Scientist: The target is a PepSY domain-containing protein from Enterobacterales.

Target sequence: MKKVFLITALSLGIVATANAAYISGDYPVCISENAFDRLHTAASHDDKEAVAKLMQTECLFLKEGFPIEKVVSQGWTSGVAHVKVYVKGSGEIIDVWTNSENLKSGKK

Starting antibody Fv, numbered sequentially along each chain: VH: QVQLLQSGAELVRPGSSVKISCKASGYTFSRSQMHWVKQRPGQGLEWIGQILPEYDIIHYNGNFRDKATLTADKSSSTAYMHLSSLTSEDSAVYFCARSWGLEGIFDYWGQGTLVTVSA VL: DIQMTQSPASLSVSVGETVTITCRASENIGKRLIWYQQKQGKSPQLLVYAASSLEDGVPSRFSGSGSGTQYSLKINSLQSEDFGSYYCQHYDPTSYTFGAGTKLEIK

Backbone model:
């Protein structure tokens, strides 16, 4: 269930908000946009072999609540988000692509 | 809270087989890797293999490919390891352990299952 | 296949001393090096990840260092609860290799 969020800019200015962001864990992430597009296509055609191959090599699950270091882009119409995440085991920050629905935020 | 609870100790004869279990709770079982690790008495740790239950994706240490078979039952959140053609070299404690994605860290371990192969 | 050579195999030391345990990888493994502690009769527990990052709750007397093919775990001012076995581990997404271990015995 996807919630469409519309932001209307006011004539006097745009209110910038800061949100803490994290991964829901309900969707895989992929280490390249091409891999994410292939995963999406394979899943839409119920191509279980292609999904499994991508999940062995280029795509994975992150645990629920996994922190997002930076949201690079989030497309409403594409449904694709590009984020940076910290990989604890290697100490690296990497780029991953995932469903926009996989991004959650805490707002106060 | 995360818990990995393994089946009880096994005493078996050479040439037989054994299946040990690891029941997971407190997290989404199917979306993490479950690993199996062997420890012979007084010796170190040896990685056996891993399974990602969501897609039944399995990788083995080559030394165990003809010895161990990994399976998982998503409905009961239980991972299994079947050991075949047992010899005294298979007498060990076997651990299950969890990891997520690229992190590569075994953050939760089962309590271990002692398998004793005795003539 | 990556080989991990861990040394020494065992040490007998007194409380308050400083201990260094080493791991040598057969090839460059970058920061994908983890240290575990295993106390007698227990499961292993994470100490250090990414070669040098200390897990939360681990005392600051533990430290990891190294890069390339050479890695060390150092324990300053050894305490009685530090005895047990220590393992380094290299990992790739589908392959995990442990060092042979170091048994640390308190005199």
């Amino acid at each position: 269930m996807k919630k469409v969020f519309l932001i209307t800019a006011l004539s006097l200015g745009i209110v910038a908000t800061a949100n803490a962001a994290y991964i829901s864990g309900d969707y895989p992430v992929c280490i390249s946009e091409n891999a994410f597009d292939r995963l999406h296509t394979a899943a839409s055609h119920d191509d279980k072999e292609a999904v499994a191959k991508l999940m062995q090599t280029e795509c994975l699950f992150l645990k629920e609540g996994f922190p997002i270091e930076k949201v690079v882009s989030q497309g409403w119409t594409s449904g694709v988000a590009h984020v940076k995440v910290y990989v604890k085991g290697s100490g690296e920050i990497i780029d991953v692509w995932t469903n926009s629905e996989n991004l959650k935020s805490g707002k106060k | 809270q995360v818990q990995l609870l393994q089946s009880g100790a096994e005493l078996v004869r050479p040439g037989s087989s054994v299946k040990i279990s690891c029941k997971a709770s407190g997290y989404t079982f199917s979306r993490s890797q479950m690993h199996w690790v062997k420890q012979r008495p007084g010796q170190g740790l040896e990685w056996i293999g891993q399974i990602l239950p969501e897609y039944d994706i399995i990788h083995y240490n080559g030394n165990f490919r003809d010895k161990a078979t990994l399976t998982a039952d998503k409905s009961s959140s239980t991972a299994y390891m079947h050991l075949s053609s047992l010899t005294s070299e298979d007498s060990a404690v076997y651990f299950c352990a969890r990891s997520w994605g690229l992190e590569g860290i075994f953050d939760y371990w089962g309590q271990g299952t002692l398998v004793t192969v005795s003539a | 296949d990556i080989q991990m050579t861990q040394s020494p195999a065992s040490l007998s030391v007194s409380v308050g001393e400083t201990v260094t345990i080493t791991c040598r990888a057969s090839e460059n493994i970058g920061k994908r090096l983890i240290w575990y502690q295993q106390k007698q009769g227990k499961s292993p527990q994470l100490l250090v990840y990414a070669a040098s990052s200390l897990e939360d709750g681990v005392p600051s007397r533990f430290s990891g260092s190294g890069s390339g093919t050479q890695y060390s775990l150092k324990i300053n001012s050894l305490q009685s609860e530090d005895f047990g076995s220590y393992y380094c581990q290299h990992y790739d997404p589908t392959s995990y290799t442990f060092g042979a271990g170091t048994k640390l015995e308190i005199k």

Colleague: All structures and binding effects here are computed predictions rather than measurements.

Scientist: What happens with heavy-chain Gln33Tyr and light-chain Pro93His?

Colleague: The variant ranks about the same, so the starting design remains the current lead. Neither original residue has a steady contact. Tyr33 only grazes target Met55, and His93 engages nothing consistently. New heavy-chain contacts elsewhere may offset the loss of light-chain hydrogen bonds to target Gly89 and Ser90.

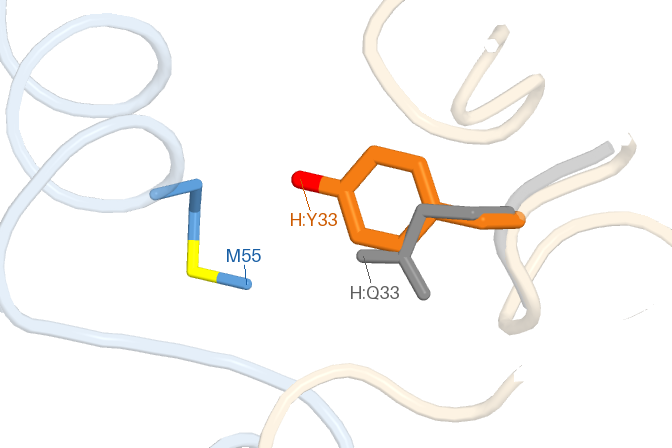
Heavy-chain Gln33Tyr beside target Met55, with the old side chain gray, the new one orange and the target blue. The close-ups each come from a single predicted structure, whose polar contacts are dashed; only those that persist from model to model count as bonds in the text.

Scientist: And heavy-chain Gln33Tyr with Glu54Phe?

Colleague: That pair is expected to hurt and is dropped. Tyr33 now hydrogen-bonds to the backbone of target Met55, and Phe54 lies against target Phe61, as the glutamate does. The same two light-chain hydrogen bonds disappear, but the contacts don't clearly explain the poorer result.

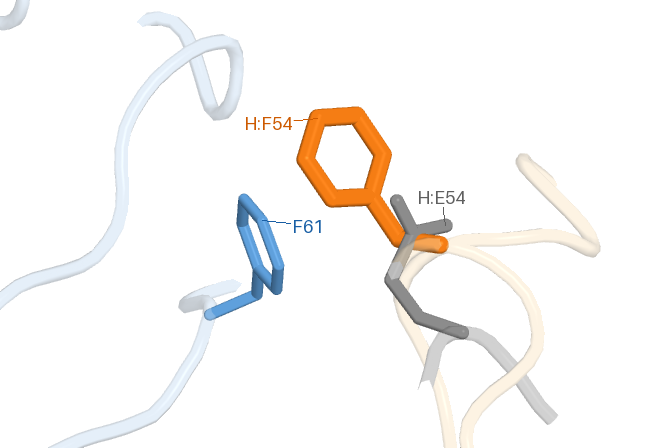
Heavy-chain Glu54Phe beside target Phe61.

Scientist: What about heavy-chain Glu54Phe with Gly104Pro?

Colleague: The modelled interface improves, making this the current lead. Phe54 keeps the contact with target Phe61, while position 104 has no steady contact before or after. The pose shifts, bringing heavy-chain Leu52 against that same ring and heavy-chain Thr28 into a hydrogen bond with target Glu64. An aromatic partner may suit the ring, and proline may stiffen its loop, but neither substitution can take sole credit.

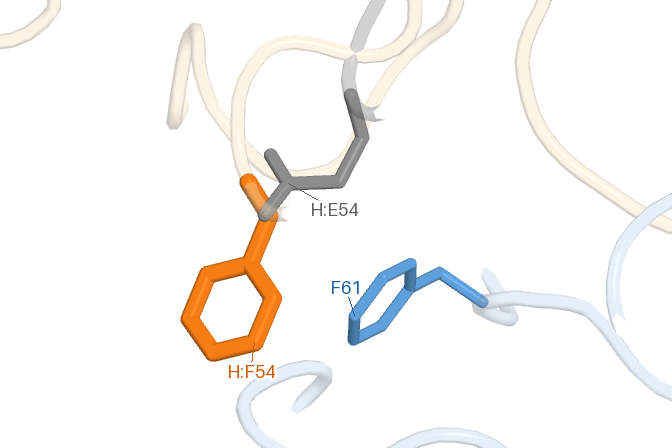
Heavy-chain Glu54Phe with target Phe61.

Scientist: How does light-chain Ala50His fare?

Colleague: It is predicted to strengthen binding and is carried forward. Alanine touches target Gly89, whereas histidine covers both Gly89 and Ser90. Heavy-chain Glu103 and light-chain Ser53 also gain hydrogen bonds to that glycine's backbone. The larger ring probably fits this target loop more closely.

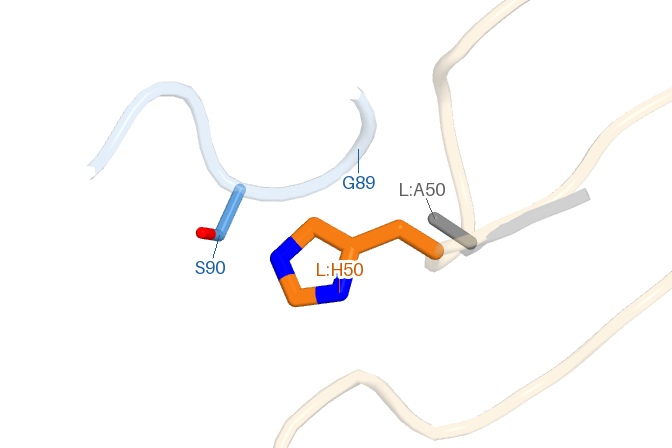
Light-chain Ala50His beside target Gly89 and Ser90.

Scientist: What do heavy-chain Tyr55Asp and Gly101Glu do?

Colleague: The variant ranks far worse, so the current lead stays. Tyr55 rests against target Val51, Met55 and Phe61, but aspartate merely brushes target Gln56. Glu101 makes fuller contact with target Leu60 than glycine does, and the pose shifts. Both substitutions bring charge toward hydrophobic surface, a plausible cost.

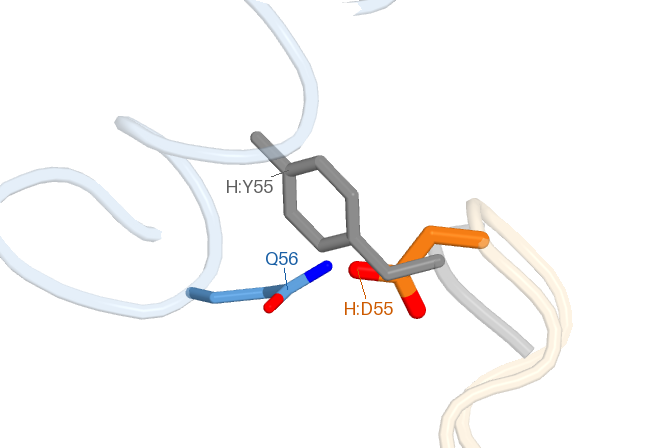
Heavy-chain Tyr55Asp near target Gln56, with the old binder superimposed on the new pose.

Scientist: And heavy-chain Arg31Ile with Leu52Met?

Colleague: By the model, that variant is much less likely to bind, and it is set aside. In the current lead, both residues touch target Phe61, and Arg31 hydrogen-bonds to the backbone of target Asp26. Isoleucine's side chain cannot make that bond, but the variant has no reliable placement, so the cause is uncertain.

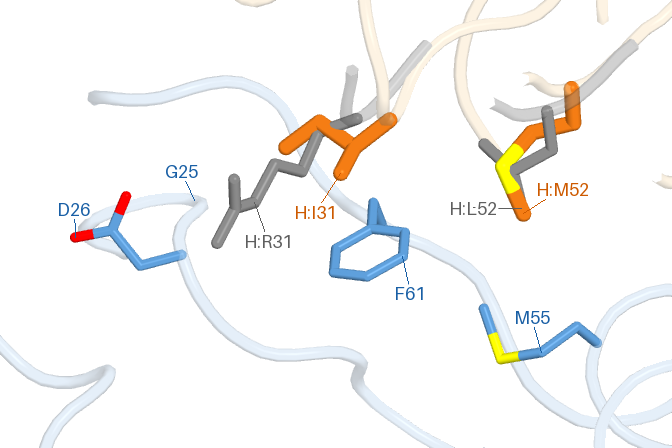
Heavy-chain Arg31Ile and Leu52Met with target Gly25, Asp26, Met55 and Phe61.

Scientist: What about light-chain Pro93His alone?

Colleague: The modelled interface deteriorates sharply, so proline stays. It only skims target Gln56, and histidine finds no steady partner. Heavy-chain hydrogen bonds to target Asp26 and Gln56 vanish while other contacts form. Proline may help shape its loop, although the neutral result alongside heavy-chain Gln33Tyr suggests that any such role depends on context.

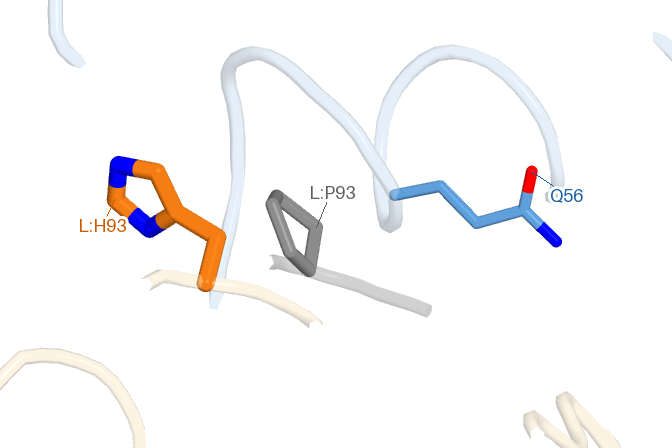
Light-chain Pro93His near target Gln56.

Scientist: And light-chain His50Ala with Pro93Asp?

Colleague: Together they are expected to hurt greatly, and neither is kept. Returning to alanine gives up the contact with target Ser90, and heavy-chain Glu103 loses its bond to target Gly89, undoing earlier gains. Asp93 lacks even proline's slight contact and may add to the damage.

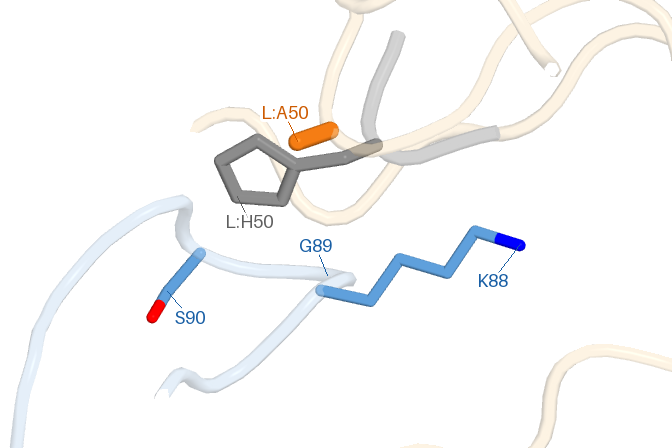
Light-chain His50Ala with target Lys88, Gly89 and Ser90.

Scientist: How about heavy-chain Glu103Thr with light-chain Asp56Leu?

Colleague: They are predicted to weaken binding severely and are discarded. Glu103 touches target Val87 and bonds to the backbone of target Gly89, while Asp56 forms a salt bridge with target Lys88. Threonine is shorter and leucine is uncharged, so both links may suffer, though the modelled complex is too uncertain to show this.

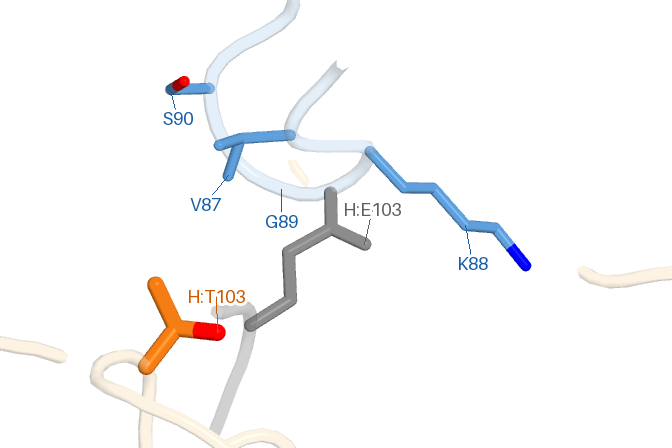
Heavy-chain Glu103Thr with target Val87, Lys88, Gly89 and Ser90.

Scientist: What comes of heavy-chain Gln33Tyr with Ser99Thr?

Colleague: The variant ranks better and becomes the current lead. Unlike glutamine, Tyr33 hydrogen-bonds to the backbone of target Met55. Neither serine nor threonine at 99 steadily touches the target. Heavy-chain Leu52 switches from target Phe61 to Met55, and heavy-chain Arg31 regains a salt bridge with target Asp26. Tyrosine's reach may help, but its earlier pairings bring no gain, so Thr99 or the other retained substitutions probably matter too.

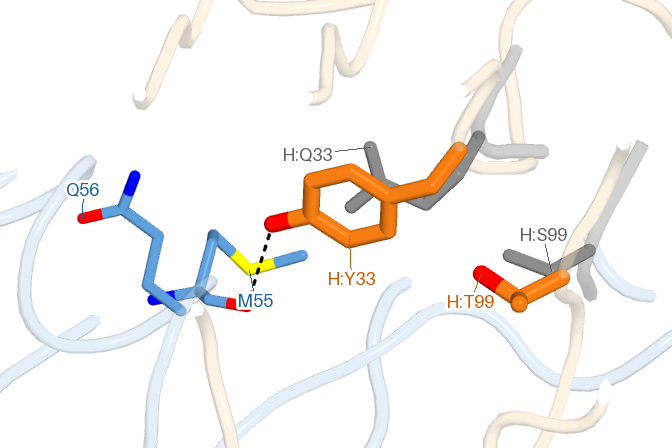
Heavy-chain Gln33Tyr and Ser99Thr with target Met55 and Gln56.

Scientist: What does heavy-chain Leu102Gly do?

Colleague: It makes binding far less likely by the model, so leucine is retained. Leu102 nestles against target Leu60, Leu62 and Ile94, whereas glycine scarcely reaches target Leu60 and Phe61. Removing the side chain probably uncovers a hydrophobic patch and loosens the antibody loop.

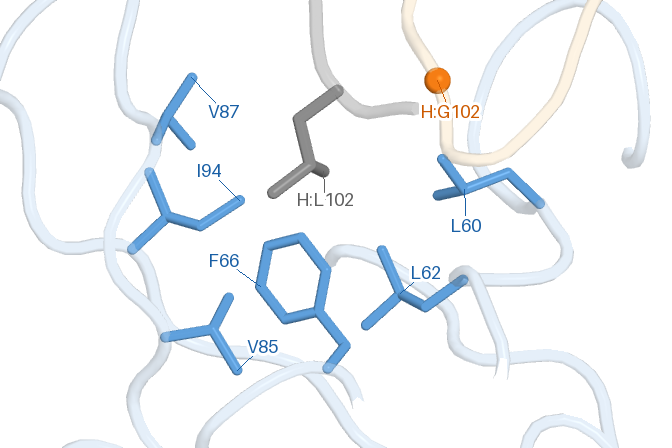
Heavy-chain Leu102Gly with target Leu60, Leu62, Phe66, Val85, Val87 and Ile94.

Scientist: And heavy-chain Arg31Tyr with light-chain Asp56Gly?

Colleague: The modelled interface deteriorates badly, and the current lead stands. Tyr31 still lies against target Asp26 and Phe61, but lacks arginine's salt bridge to that aspartate and its hydrogen bond to target Gly25. Gly56 gives up the salt bridge with target Lys88. Losing both charge pairs likely matters, though their shares cannot be separated.

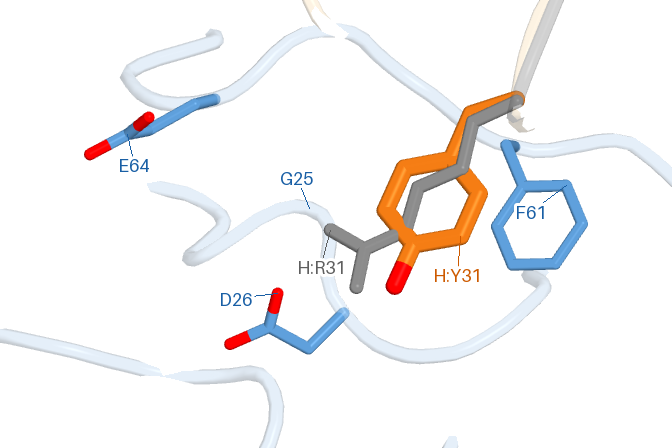
Heavy-chain Arg31Tyr with target Gly25, Asp26, Phe61 and Glu64.

Scientist: How does heavy-chain Leu52Phe compare?

Colleague: It ranks far worse and is not adopted. Phenylalanine keeps leucine's contact with target Met55 and adds target Phe61. However, heavy-chain Tyr55 loses its contact with that ring, and heavy-chain Ile57 comes away from the methionine. The extra bulk seems to crowd out its neighbours.

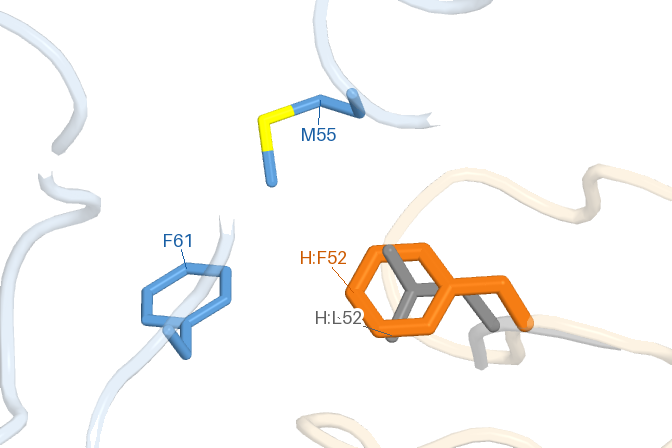
Heavy-chain Leu52Phe beside target Met55 and Phe61.

Scientist: What about heavy-chain Tyr33Phe with Ile57Pro?

Colleague: The pair is predicted to weaken binding and is left out. Without the hydroxyl, Phe33 loses the bond to the backbone of target Met55. Pro57 keeps isoleucine's contacts with target Ala52 and Gln56 but misses that methionine. Either loss could contribute.

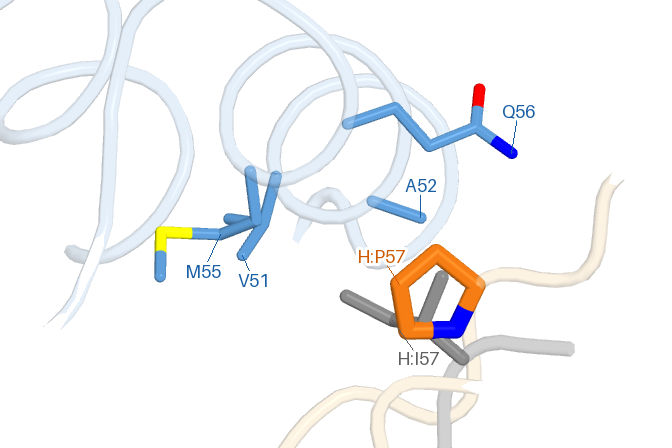
Heavy-chain Ile57Pro with target Val51, Ala52, Met55 and Gln56.

Scientist: And heavy-chain Trp100Arg?

Colleague: That is expected to hurt severely, so tryptophan stays. Trp100 hydrogen-bonds to the backbone of target Phe61 and lies along target Leu62 and Lys63. The arginine variant cannot be placed with confidence. Plausibly, it sacrifices broad aromatic contact while adding positive charge near that lysine, which already has heavy-chain Arg98 close by.

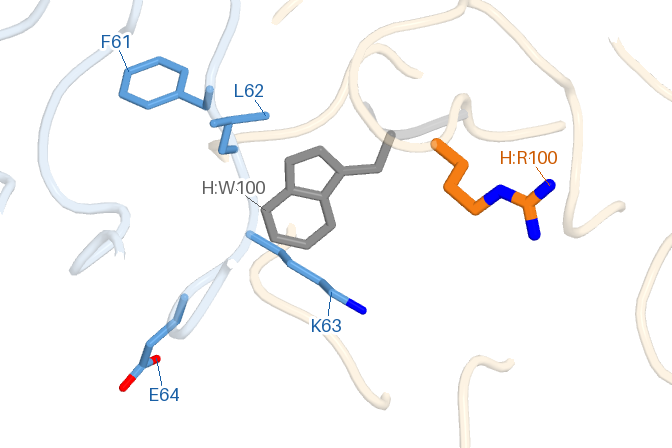
Heavy-chain Trp100Arg with target Phe61, Leu62, Lys63 and Glu64.

Scientist: Which design is best overall?

Colleague: The one carrying heavy-chain Gln33Tyr, Glu54Phe, Ser99Thr and Gly104Pro with light-chain Ala50His. It ranks far better than the start, and its interface is predicted with confidence.

Its sequence: VH: QVQLLQSGAELVRPGSSVKISCKASGYTFSRSYMHWVKQRPGQGLEWIGQILPFYDIIHYNGNFRDKATLTADKSSSTAYMHLSSLTSEDSAVYFCARTWGLEPIFDYWGQGTLVTVSA VL: DIQMTQSPASLSVSVGETVTITCRASENIGKRLIWYQQKQGKSPQLLVYHASSLEDGVPSRFSGSGSGTQYSLKINSLQSEDFGSYYCQHYDPTSYTFGAGTKLEIK

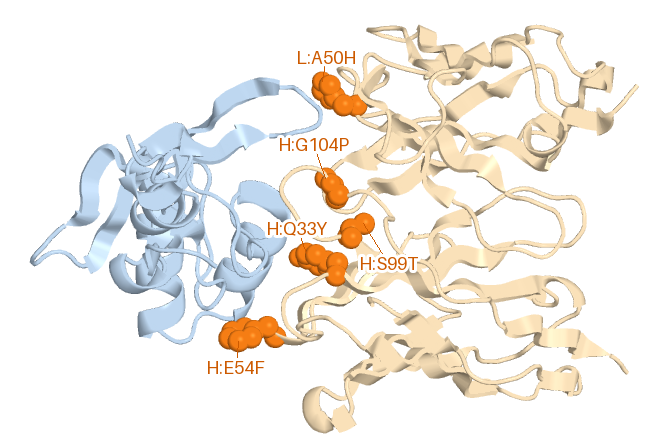
The whole final complex, with the target pale blue, the binder pale orange and side chains that differ from the start as orange spheres.

Scientist: So what does this target want from a binder?

Colleague: The predictions favor a hydrophobic centre. Heavy-chain Leu52, Phe54, Tyr55 and Ile57 supply aliphatic and aromatic side chains around target Met55 and Phe61, while heavy-chain Trp100 and Leu102 cover the surface around target Leu62.

Around that centre, they favor complementary charges, with heavy-chain Arg31 facing target Asp26 and light-chain Asp56 facing target Lys88. They also favor side chains that hydrogen-bond to the target's backbone, such as heavy-chain Tyr33 and Glu103, and the ring of light-chain His50 against target Gly89 and Ser90.

By the model, it is best to avoid adding charge to the centre, stripping the side chain from heavy-chain 102, crowding heavy-chain 52 or replacing light-chain Pro93. Several of these preferences rest on paired substitutions, so they are less certain for any single position.